The target was the FCD domain-containing protein from Neiella.

Target sequence: MSYQQSERVSAYFVTLHERLLAFYRKVQHGDVDELLRNQTQGYIQAGLVLSVLDKDGARACMEKAHFEVFQQTIDERLEYKQYKLDLLNAIESGDEALLQQPAISRKYRVTQ

Starting minibinder sequence: QLIRALRFLAELFLSTGSKSAEKVAPIVERVLRELKESGDSSEETRRAIERVEVAIEFRKFLN

The predicted pose of the binder on its target:
Amino acid sequence: MSYQQSERVSAYFVTLHERLLAFYRKVQHGDVDELLRNQTQGYIQAGLVLSVLDKDGARACMEKAHFEVFQQTIDERLEYKQYKLDLLNAIESGDEALLQQPAISRKYRVTQ
Amino acid sequence: QLIRALRFLAELFLSTGSKSAEKVAPIVERVLRELKESGDSSEETRRAIERVEVAIEFRKFLN
């Protein structure tokens, strides 16, 4: 592996990490930034086309940046969002079964 | 062919807003499943599948 090739690969991953952080920070604050999302997705796709990145590498990069922003894995955050939706629906419909809090809700209790 | 259809659907999926992406995602997932079940093991198909799978995973965070 040439020195210049190693530098180019490192620059790709540094930039990818920075873009993922910027994107996840926007998501964290509830900002819909479709331009940043499309730019970040396009950058990931370029890496796949050039074979600098594969599926496992892309997943690892996403998890690393996501964890730095949310202090949760991707699956954990998605599960918590679904839990919040289910709870809200139960309150609106009066479904008593969902008002009993499962152990998983204590795991994901949000702090300010 | 299915590869061209997948590329078109992926491009549409990548370029649309969140609401449109939700409508297109089930179709993309069905075409993806059909490609995997077709037995086509070409490198071109494998790479197309990989690109779409990563795109789907990345968009999971939007909601």

All structures and binding outcomes described here came from computation, and none was measured.

## Mutant 1: position 60

Swapping K to I at position 60 of the binder would probably have compromised binding. The lysine, in helix 3, had rested against target L78. The mutant could not be placed on the target with confidence, so there were no new contacts to explain the loss. The starting sequence remained the working design.

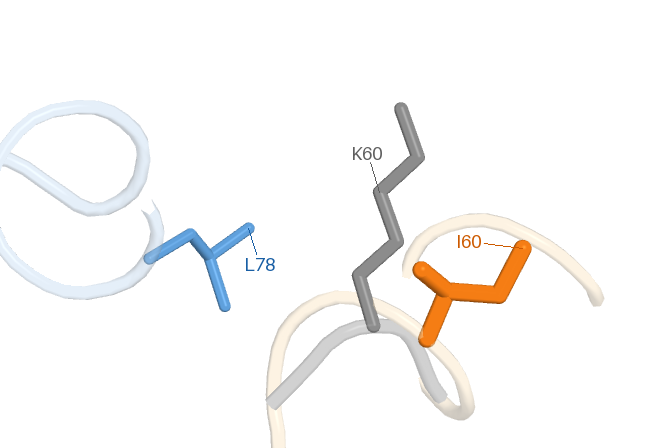
K to I at position 60 beside target L78, with the old side chain in gray, the new one in orange and the target in blue. In every panel, a dashed line is a polar contact in that particular model; the text follows the consensus of the predictions, so the two can differ.

## Mutant 2: position 61

When F to S at position 61 was introduced, predicted binding improved. The phenylalanine in helix 3 had leaned on target I74. Serine kept that contact, packed against and hydrogen-bonded to target Y24, and made a backbone hydrogen bond to target R77. The site appeared to suit a small hydroxyl better than a bulky ring, and the swap was carried forward.

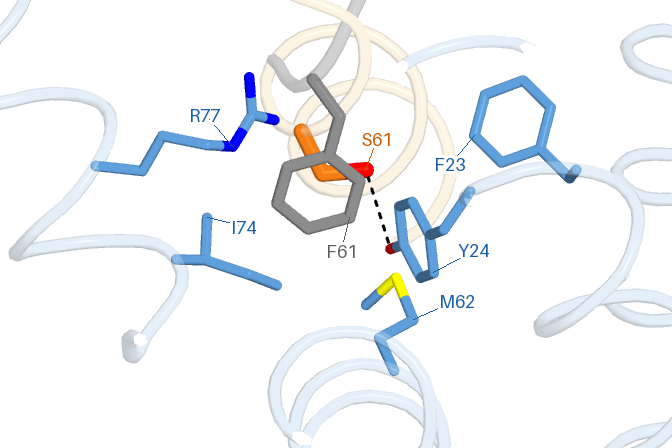
F to S at position 61, with target Y24, I74 and R77.

## Mutant 3: positions 55 and 57

The mutant carrying A to S at position 55 and E to K at position 57, both in helix 3, was a weaker predicted binder than the working design. Where alanine had grazed target Q45, serine hydrogen-bonded to target Q41. The glutamate had formed salt bridges with target K55 and R59, whereas lysine paired with target E63 and D75 and lay against M62. The original charge pairing may have been worth more, although neither swap was tested alone. Both were dropped.

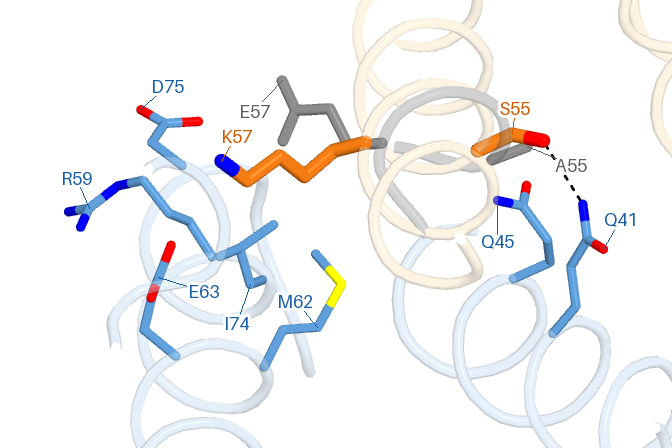
A to S at position 55 and E to K at position 57, with target Q41, R59, E63 and D75.

## Mutant 4: positions 14 and 18

Had the binder taken on L to G at position 14 and S to N at position 18, the expected result would have been little change in binding. Glycine gave up the packing of helix 1 against target Q41, while position 18 in helix 2 still only brushed target R37. New hydrogen bonds, from the backbone of binder T16 to target R37 and from binder R51 to target Q45, may have compensated. The working design was unchanged.

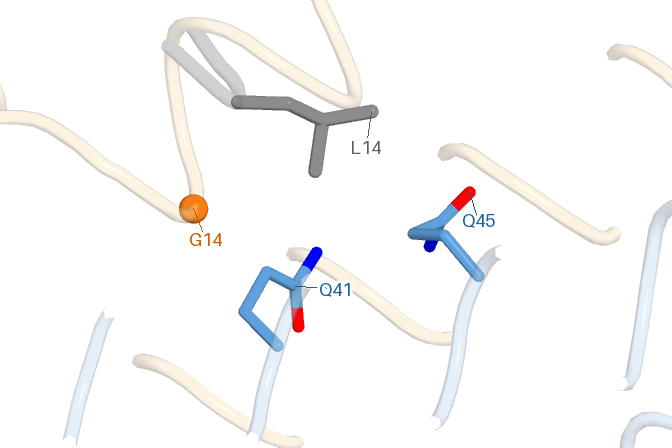
L to G at position 14, with target Q41 and Q45.

## Mutant 5: position 10

Swapping A to I at position 10 was predicted to leave binding about the same. Neither residue at this helix 1 position made lasting contact with the target, so the added hydrophobic bulk presumably had no target surface to bury. Alanine was retained.

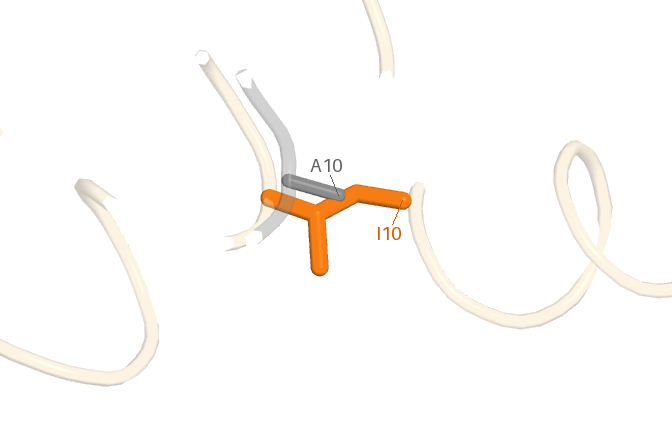
A to I at position 10, with no target residue near enough to be drawn.

## Mutant 6: positions 16 and 18

With T to A at position 16 and S to N at position 18, binding was expected to improve. Both original residues had only skimmed target R37. The loop alanine now made a backbone hydrogen bond to it, and the asparagine hydrogen-bonded to target E34 and R37, also engaging E34 through its backbone and by packing. An amide can both donate and accept hydrogen bonds, which plausibly suited these oppositely charged neighbors. The backbone of binder A55 also gained a bond to target Q41. The swaps were carried forward together, their separate contributions unknown.

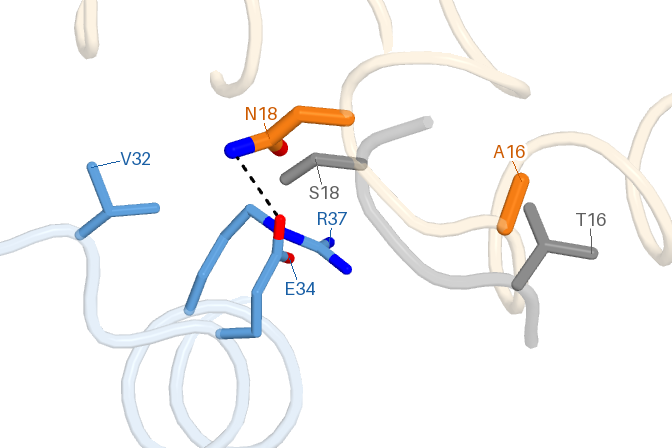
T to A at position 16 and S to N at position 18, with target V32, E34 and R37.

## Mutant 7: positions 50 and 59

When E to Y at position 50 and R to Q at position 59 entered helix 3, modelled binding declined sharply. The glutamate had lain against target L48, D54 and K55 and hydrogen-bonded to the K55 backbone; tyrosine lost that bond and the D54 contact. Glutamine replaced a positive charge close to target R37 with a hydrogen bond to it. That exchange looked favorable, making position 50 the likelier cause, but the effects were not separated. Neither swap was kept.

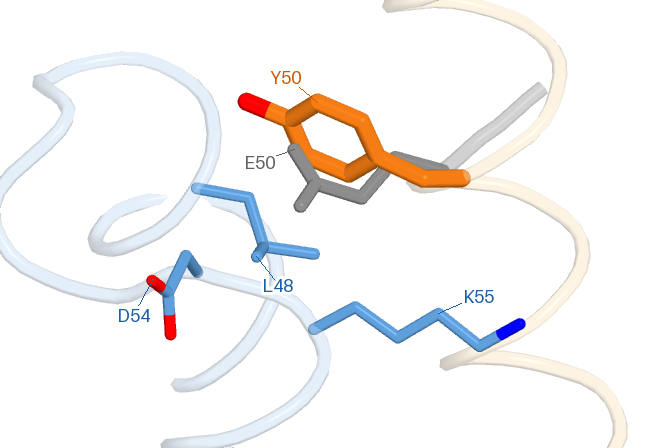
E to Y at position 50, with target L48, D54 and K55.

## Mutant 8: position 47

The mutant with R to S at position 47 was essentially no different from the working design in predicted binding. The helix 3 arginine had hydrogen-bonded to target S51 and the backbone of target L48 and V49, and serine made no stable contact. Those bonds apparently added little, perhaps because water could replace them. Arginine nevertheless stayed.

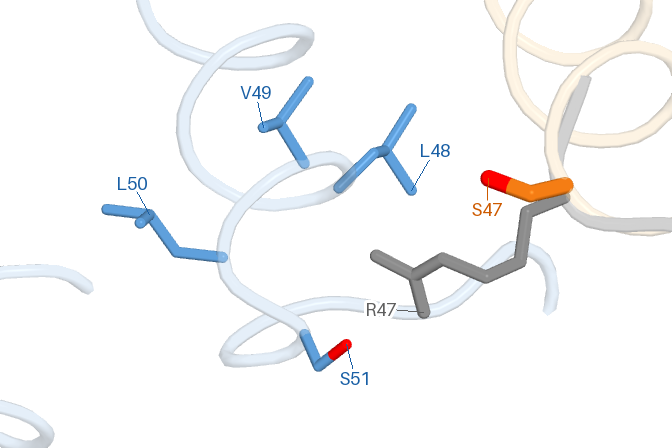
R to S at position 47, with target L48, V49 and S51.

## Mutant 9: positions 17 and 62

When the binder took on G to S at position 17 and L to F at position 62, the computed result was better binding. Loop position 17 remained at the fringe of target E34. At the end of helix 3, phenylalanine kept the leucine's contacts with target F23 and R37 and also reached V27 and V32. Fuller coverage of this hydrophobic patch was the likelier explanation, though it was not isolated. Elsewhere, binder L14 gained a backbone hydrogen bond to target R37, and binder A55 lost its bond to target Q41. Both swaps joined the working design.

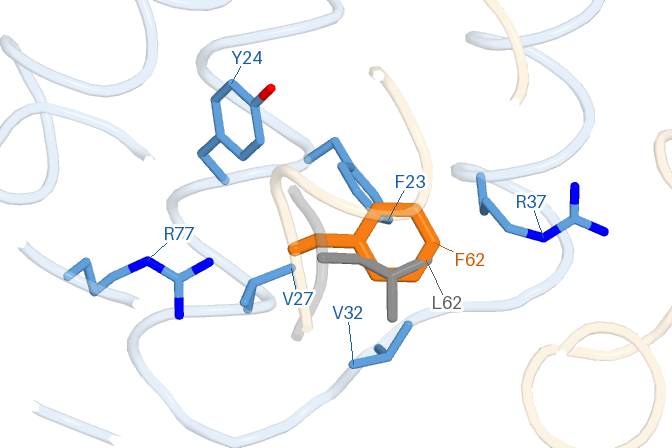
L to F at position 62, with target F23, V27, V32 and R37.

## Mutant 10: positions 14 and 63

Together, L to G at position 14 and N to Q at position 63 were predicted to weaken binding. Glycine removed the packing against target Q41 and Q45, and the terminal residue kept its backbone hydrogen bond to target K81 but not to R77. Binder N18 also lost its bonds to target E34, and binder F58 its contact with target L20. New backbone bonds from binder A10 and S15 seemingly did not make up the difference, and the pair was discarded.

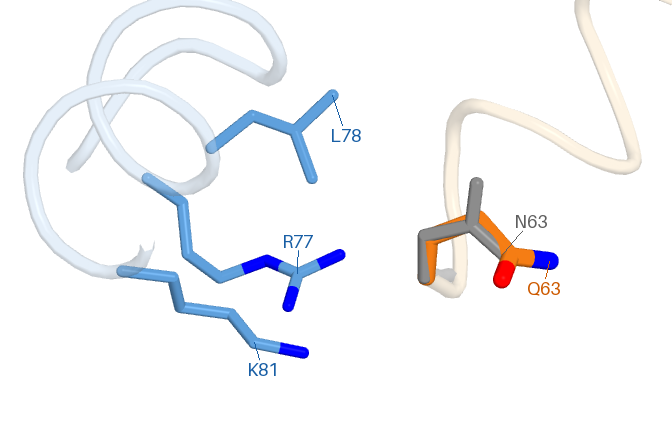
N to Q at position 63, with target R77, L78 and K81.

## Mutant 11: position 14

Made alone, L to G at position 14 was expected to compromise binding. Packing against target Q41 and Q45 disappeared, as did the backbone bonds from binder positions 14 and 16 to target R37 and the bonds from binder N18 to target E34, although binder A10 and S15 found new contacts. Leucine seemed to hold the neighboring loop in place. Its removal may have been tolerated in mutant 4 because that working design had no such network to lose. Leucine was kept.

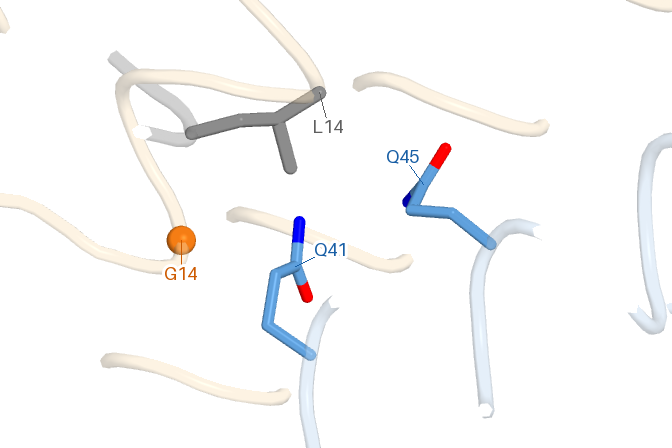
L to G at position 14, beside target Q41 and Q45.

## Mutant 12: positions 58 and 63

When F to W at position 58 and N to Q at position 63 were introduced, predicted binding declined. The helix 3 phenylalanine had sat among target L20, F23, T40, Q41, I44 and M62. Tryptophan kept these contacts, reached target R37 and hydrogen-bonded to Q41, while position 63 kept its backbone bonds. However, binder N18 lost its bonds to target E34, and binder E57 its salt bridge with target K55. The larger ring may have shifted the binder. Neither swap was adopted.

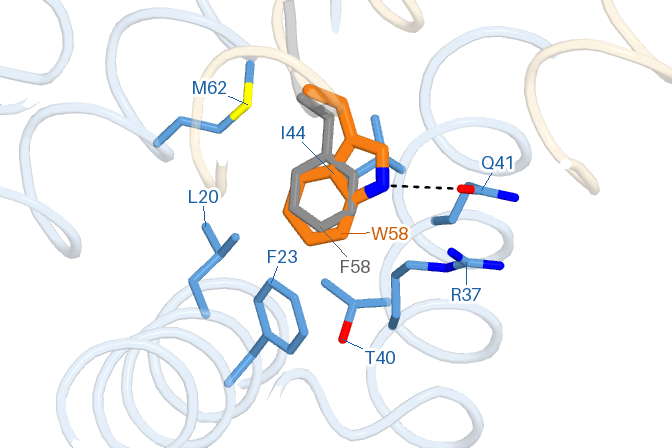
F to W at position 58, with target L20, F23, Q41, I44 and M62.

## Mutant 13: positions 58 and 59

The mutant combining F to R at position 58 with R to E at position 59 was a far weaker predicted binder and was set aside. No reliable arrangement of the complex emerged, so its contacts could not be read. Forcing a charge into the largely hydrophobic pocket around binder F58 was a plausible cause, but the charge reversal beside target R37 could not be excluded.

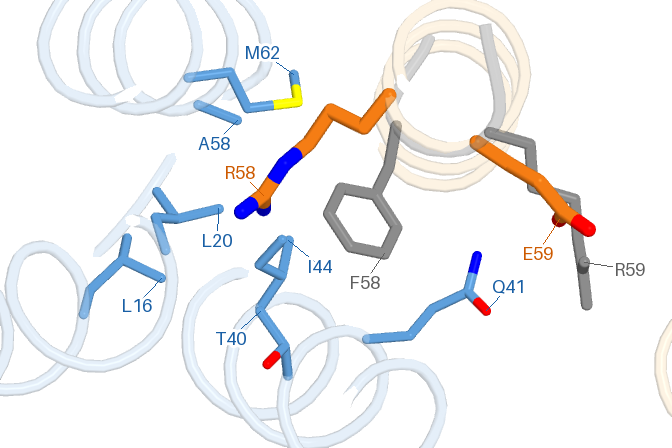
F to R at position 58 and R to E at position 59, laid onto the working design's pose, with target L20, Q41, I44 and M62.

## Mutant 14: positions 29 and 63

Had the binder adopted E to A at position 29 and N to Q at position 63, predicted binding would have stayed about level. Position 29 in helix 2 had no persistent target contact, and glutamine preserved the backbone bonds to target R77 and K81. This tolerance suggested that tryptophan had caused the decline in mutant 12. The working design stood.

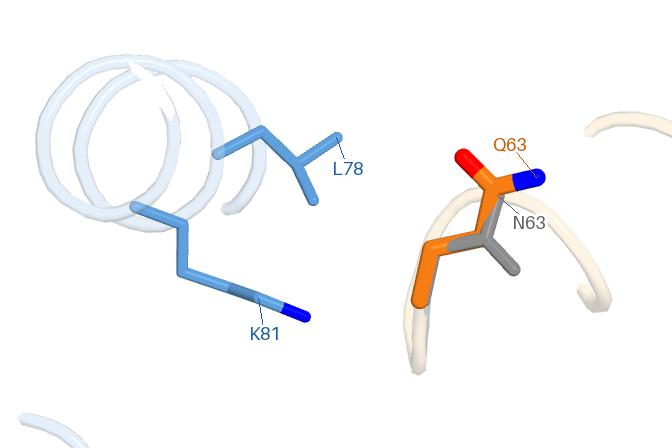
N to Q at position 63, with target L78 and K81.

## Mutant 15: positions 50 and 62

Swapping E to F at position 50 and F to Y at position 62 was predicted to weaken binding greatly. Phenylalanine at 50 touched only target K55 and could not hydrogen-bond to its backbone. Tyrosine at 62 lost target V27 and V32, perhaps because its hydroxyl suited those nonpolar side chains poorly. The hydrogen bonds from binder L14 and N18 to target R37 and E34 also went. Either swap could have contributed, and both were rejected.

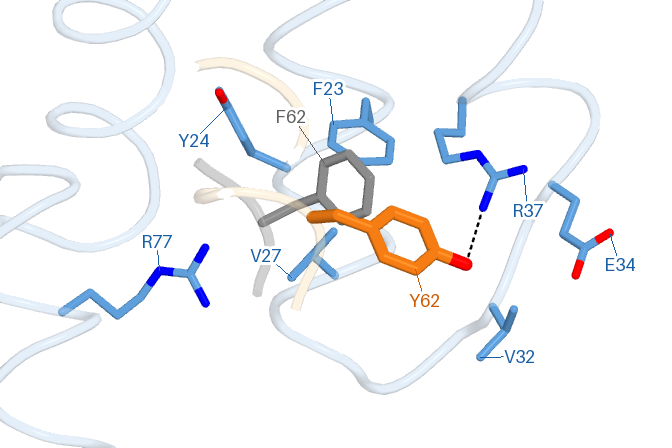
F to Y at position 62, with target F23, V27, V32 and R37.

## Mutant 16: positions 50 and 57

Making the swaps E to K at position 50 and E to K at position 57 would probably have compromised binding severely. Binder K50 retained only packing against target K55, and binder K57 traded the salt bridges with target K55 and R59 for one with D75. Binder L14 and N18 again lost hydrogen bonds. As in mutant 3, lysine appeared ill suited to this basic stretch of the target, and the glutamates were retained.

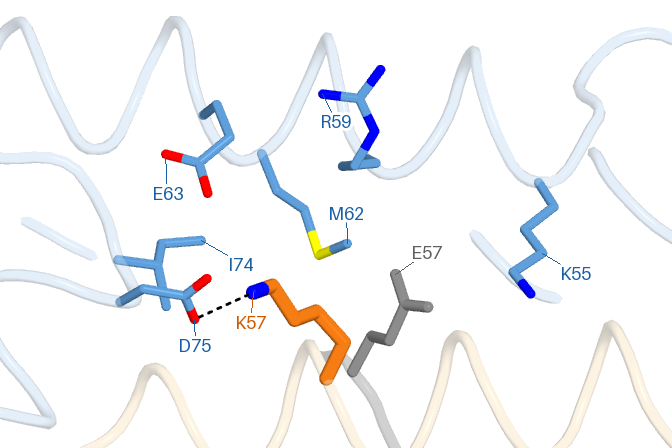
E to K at position 57, with target K55, R59 and D75.

## Mutant 17: positions 47 and 61

When R to E at position 47 and S to E at position 61 were introduced, modelled binding fell steeply. Position 47 lost its hydrogen bonds, a loss tolerated in mutant 8. Glutamate at 61 still lay against target Y24 but gave up the bonds to Y24 and R77 and the contact with I74. Binder L14, E50 and E57 also lost contacts. A poor fit at 61 seemed likely, although the negative charge at 47 may also have mattered. Neither swap was kept.

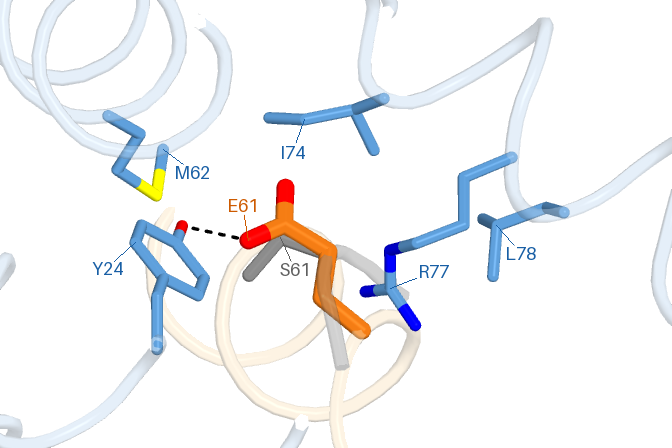
S to E at position 61, with target Y24, I74 and R77.

## Mutant 18: positions 14 and 59

The mutant bearing L to K at position 14 and R to Q at position 59 was a weaker predicted binder than the working design. Local contacts did not explain this, since lysine reproduced those of leucine and glutamine hydrogen-bonded to target R37. The cost may have arisen elsewhere: despite some new contacts, binder N18 lost a hydrogen bond to target E34, binder E50 its packing against target L48, and binder K60 a salt bridge with target D75. The pair was dropped.

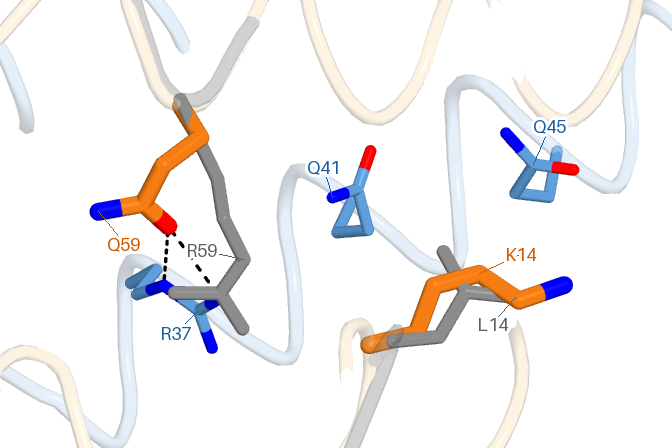
L to K at position 14 and R to Q at position 59, with target R37, Q41 and Q45.

## Mutant 19: positions 14 and 43

Had the binder taken on L to S at position 14 and E to P at position 43, the predicted result would have been a large loss of binding. Serine hydrogen-bonded to target Q41 but no longer reached Q45. Position 43 had no stable target contact before or after, yet binder R47 lost its hydrogen bonds. Given mutant 8, that loss was more likely a symptom than a cause, perhaps of proline distorting helix 3. Neither swap was carried forward.

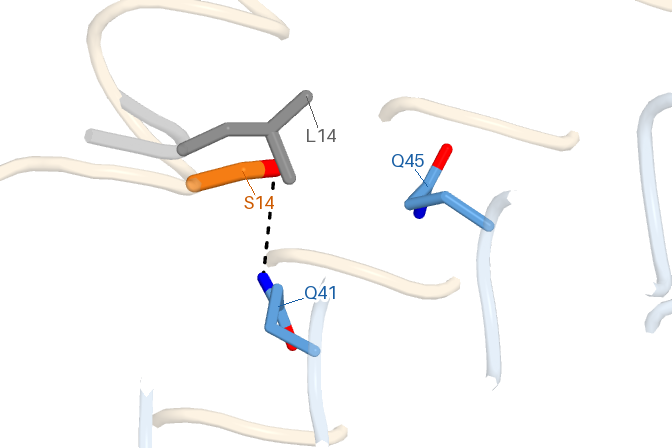
L to S at position 14, with target Q41 and Q45.

## What the predictions favored

The best design overall was mutant 9, which was predicted to bind far better than the start and had a confidently modelled interface. It carried T to A at position 16, G to S at position 17, S to N at position 18, F to S at position 61 and L to F at position 62.

Final sequence: QLIRALRFLAELFLSASNKSAEKVAPIVERVLRELKESGDSSEETRRAIERVEVAIEFRKSFN

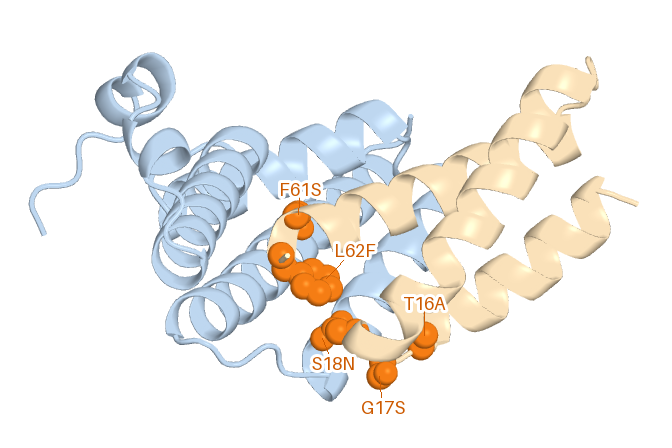
The final complex, with the target in pale blue, the binder in pale orange and side chains that differ from the start as orange spheres.

Helix 3 carried most of the interface. The predictions favored phenylalanine at binder position 58, in the pocket lined by target L20, F23, I44 and M62, and at 62, against target V27 and V32. They favored a small hydrogen-bonding serine at 61 beside target Y24, glutamates at 50 and 57 along the target's basic K55 and R59, and lysine at 60 near target D75 and L78. A second patch, formed by binder L14, A16 and N18, engaged target E34, R37, Q41 and Q45 through leucine packing and backbone and amide hydrogen bonds.

The predictions tolerated isoleucine at binder position 10, alanine at 29, serine at 47 and glutamine at 63. They disfavored isoleucine at 60 and, once the second patch had formed, glycine at 14. On the less direct evidence of paired swaps, they also argued against aromatics at 50, lysine at 50 or 57, tryptophan or arginine at 58, replacing the arginine at 59, glutamate at 61, tyrosine at 62 and proline at 43 in helix 3.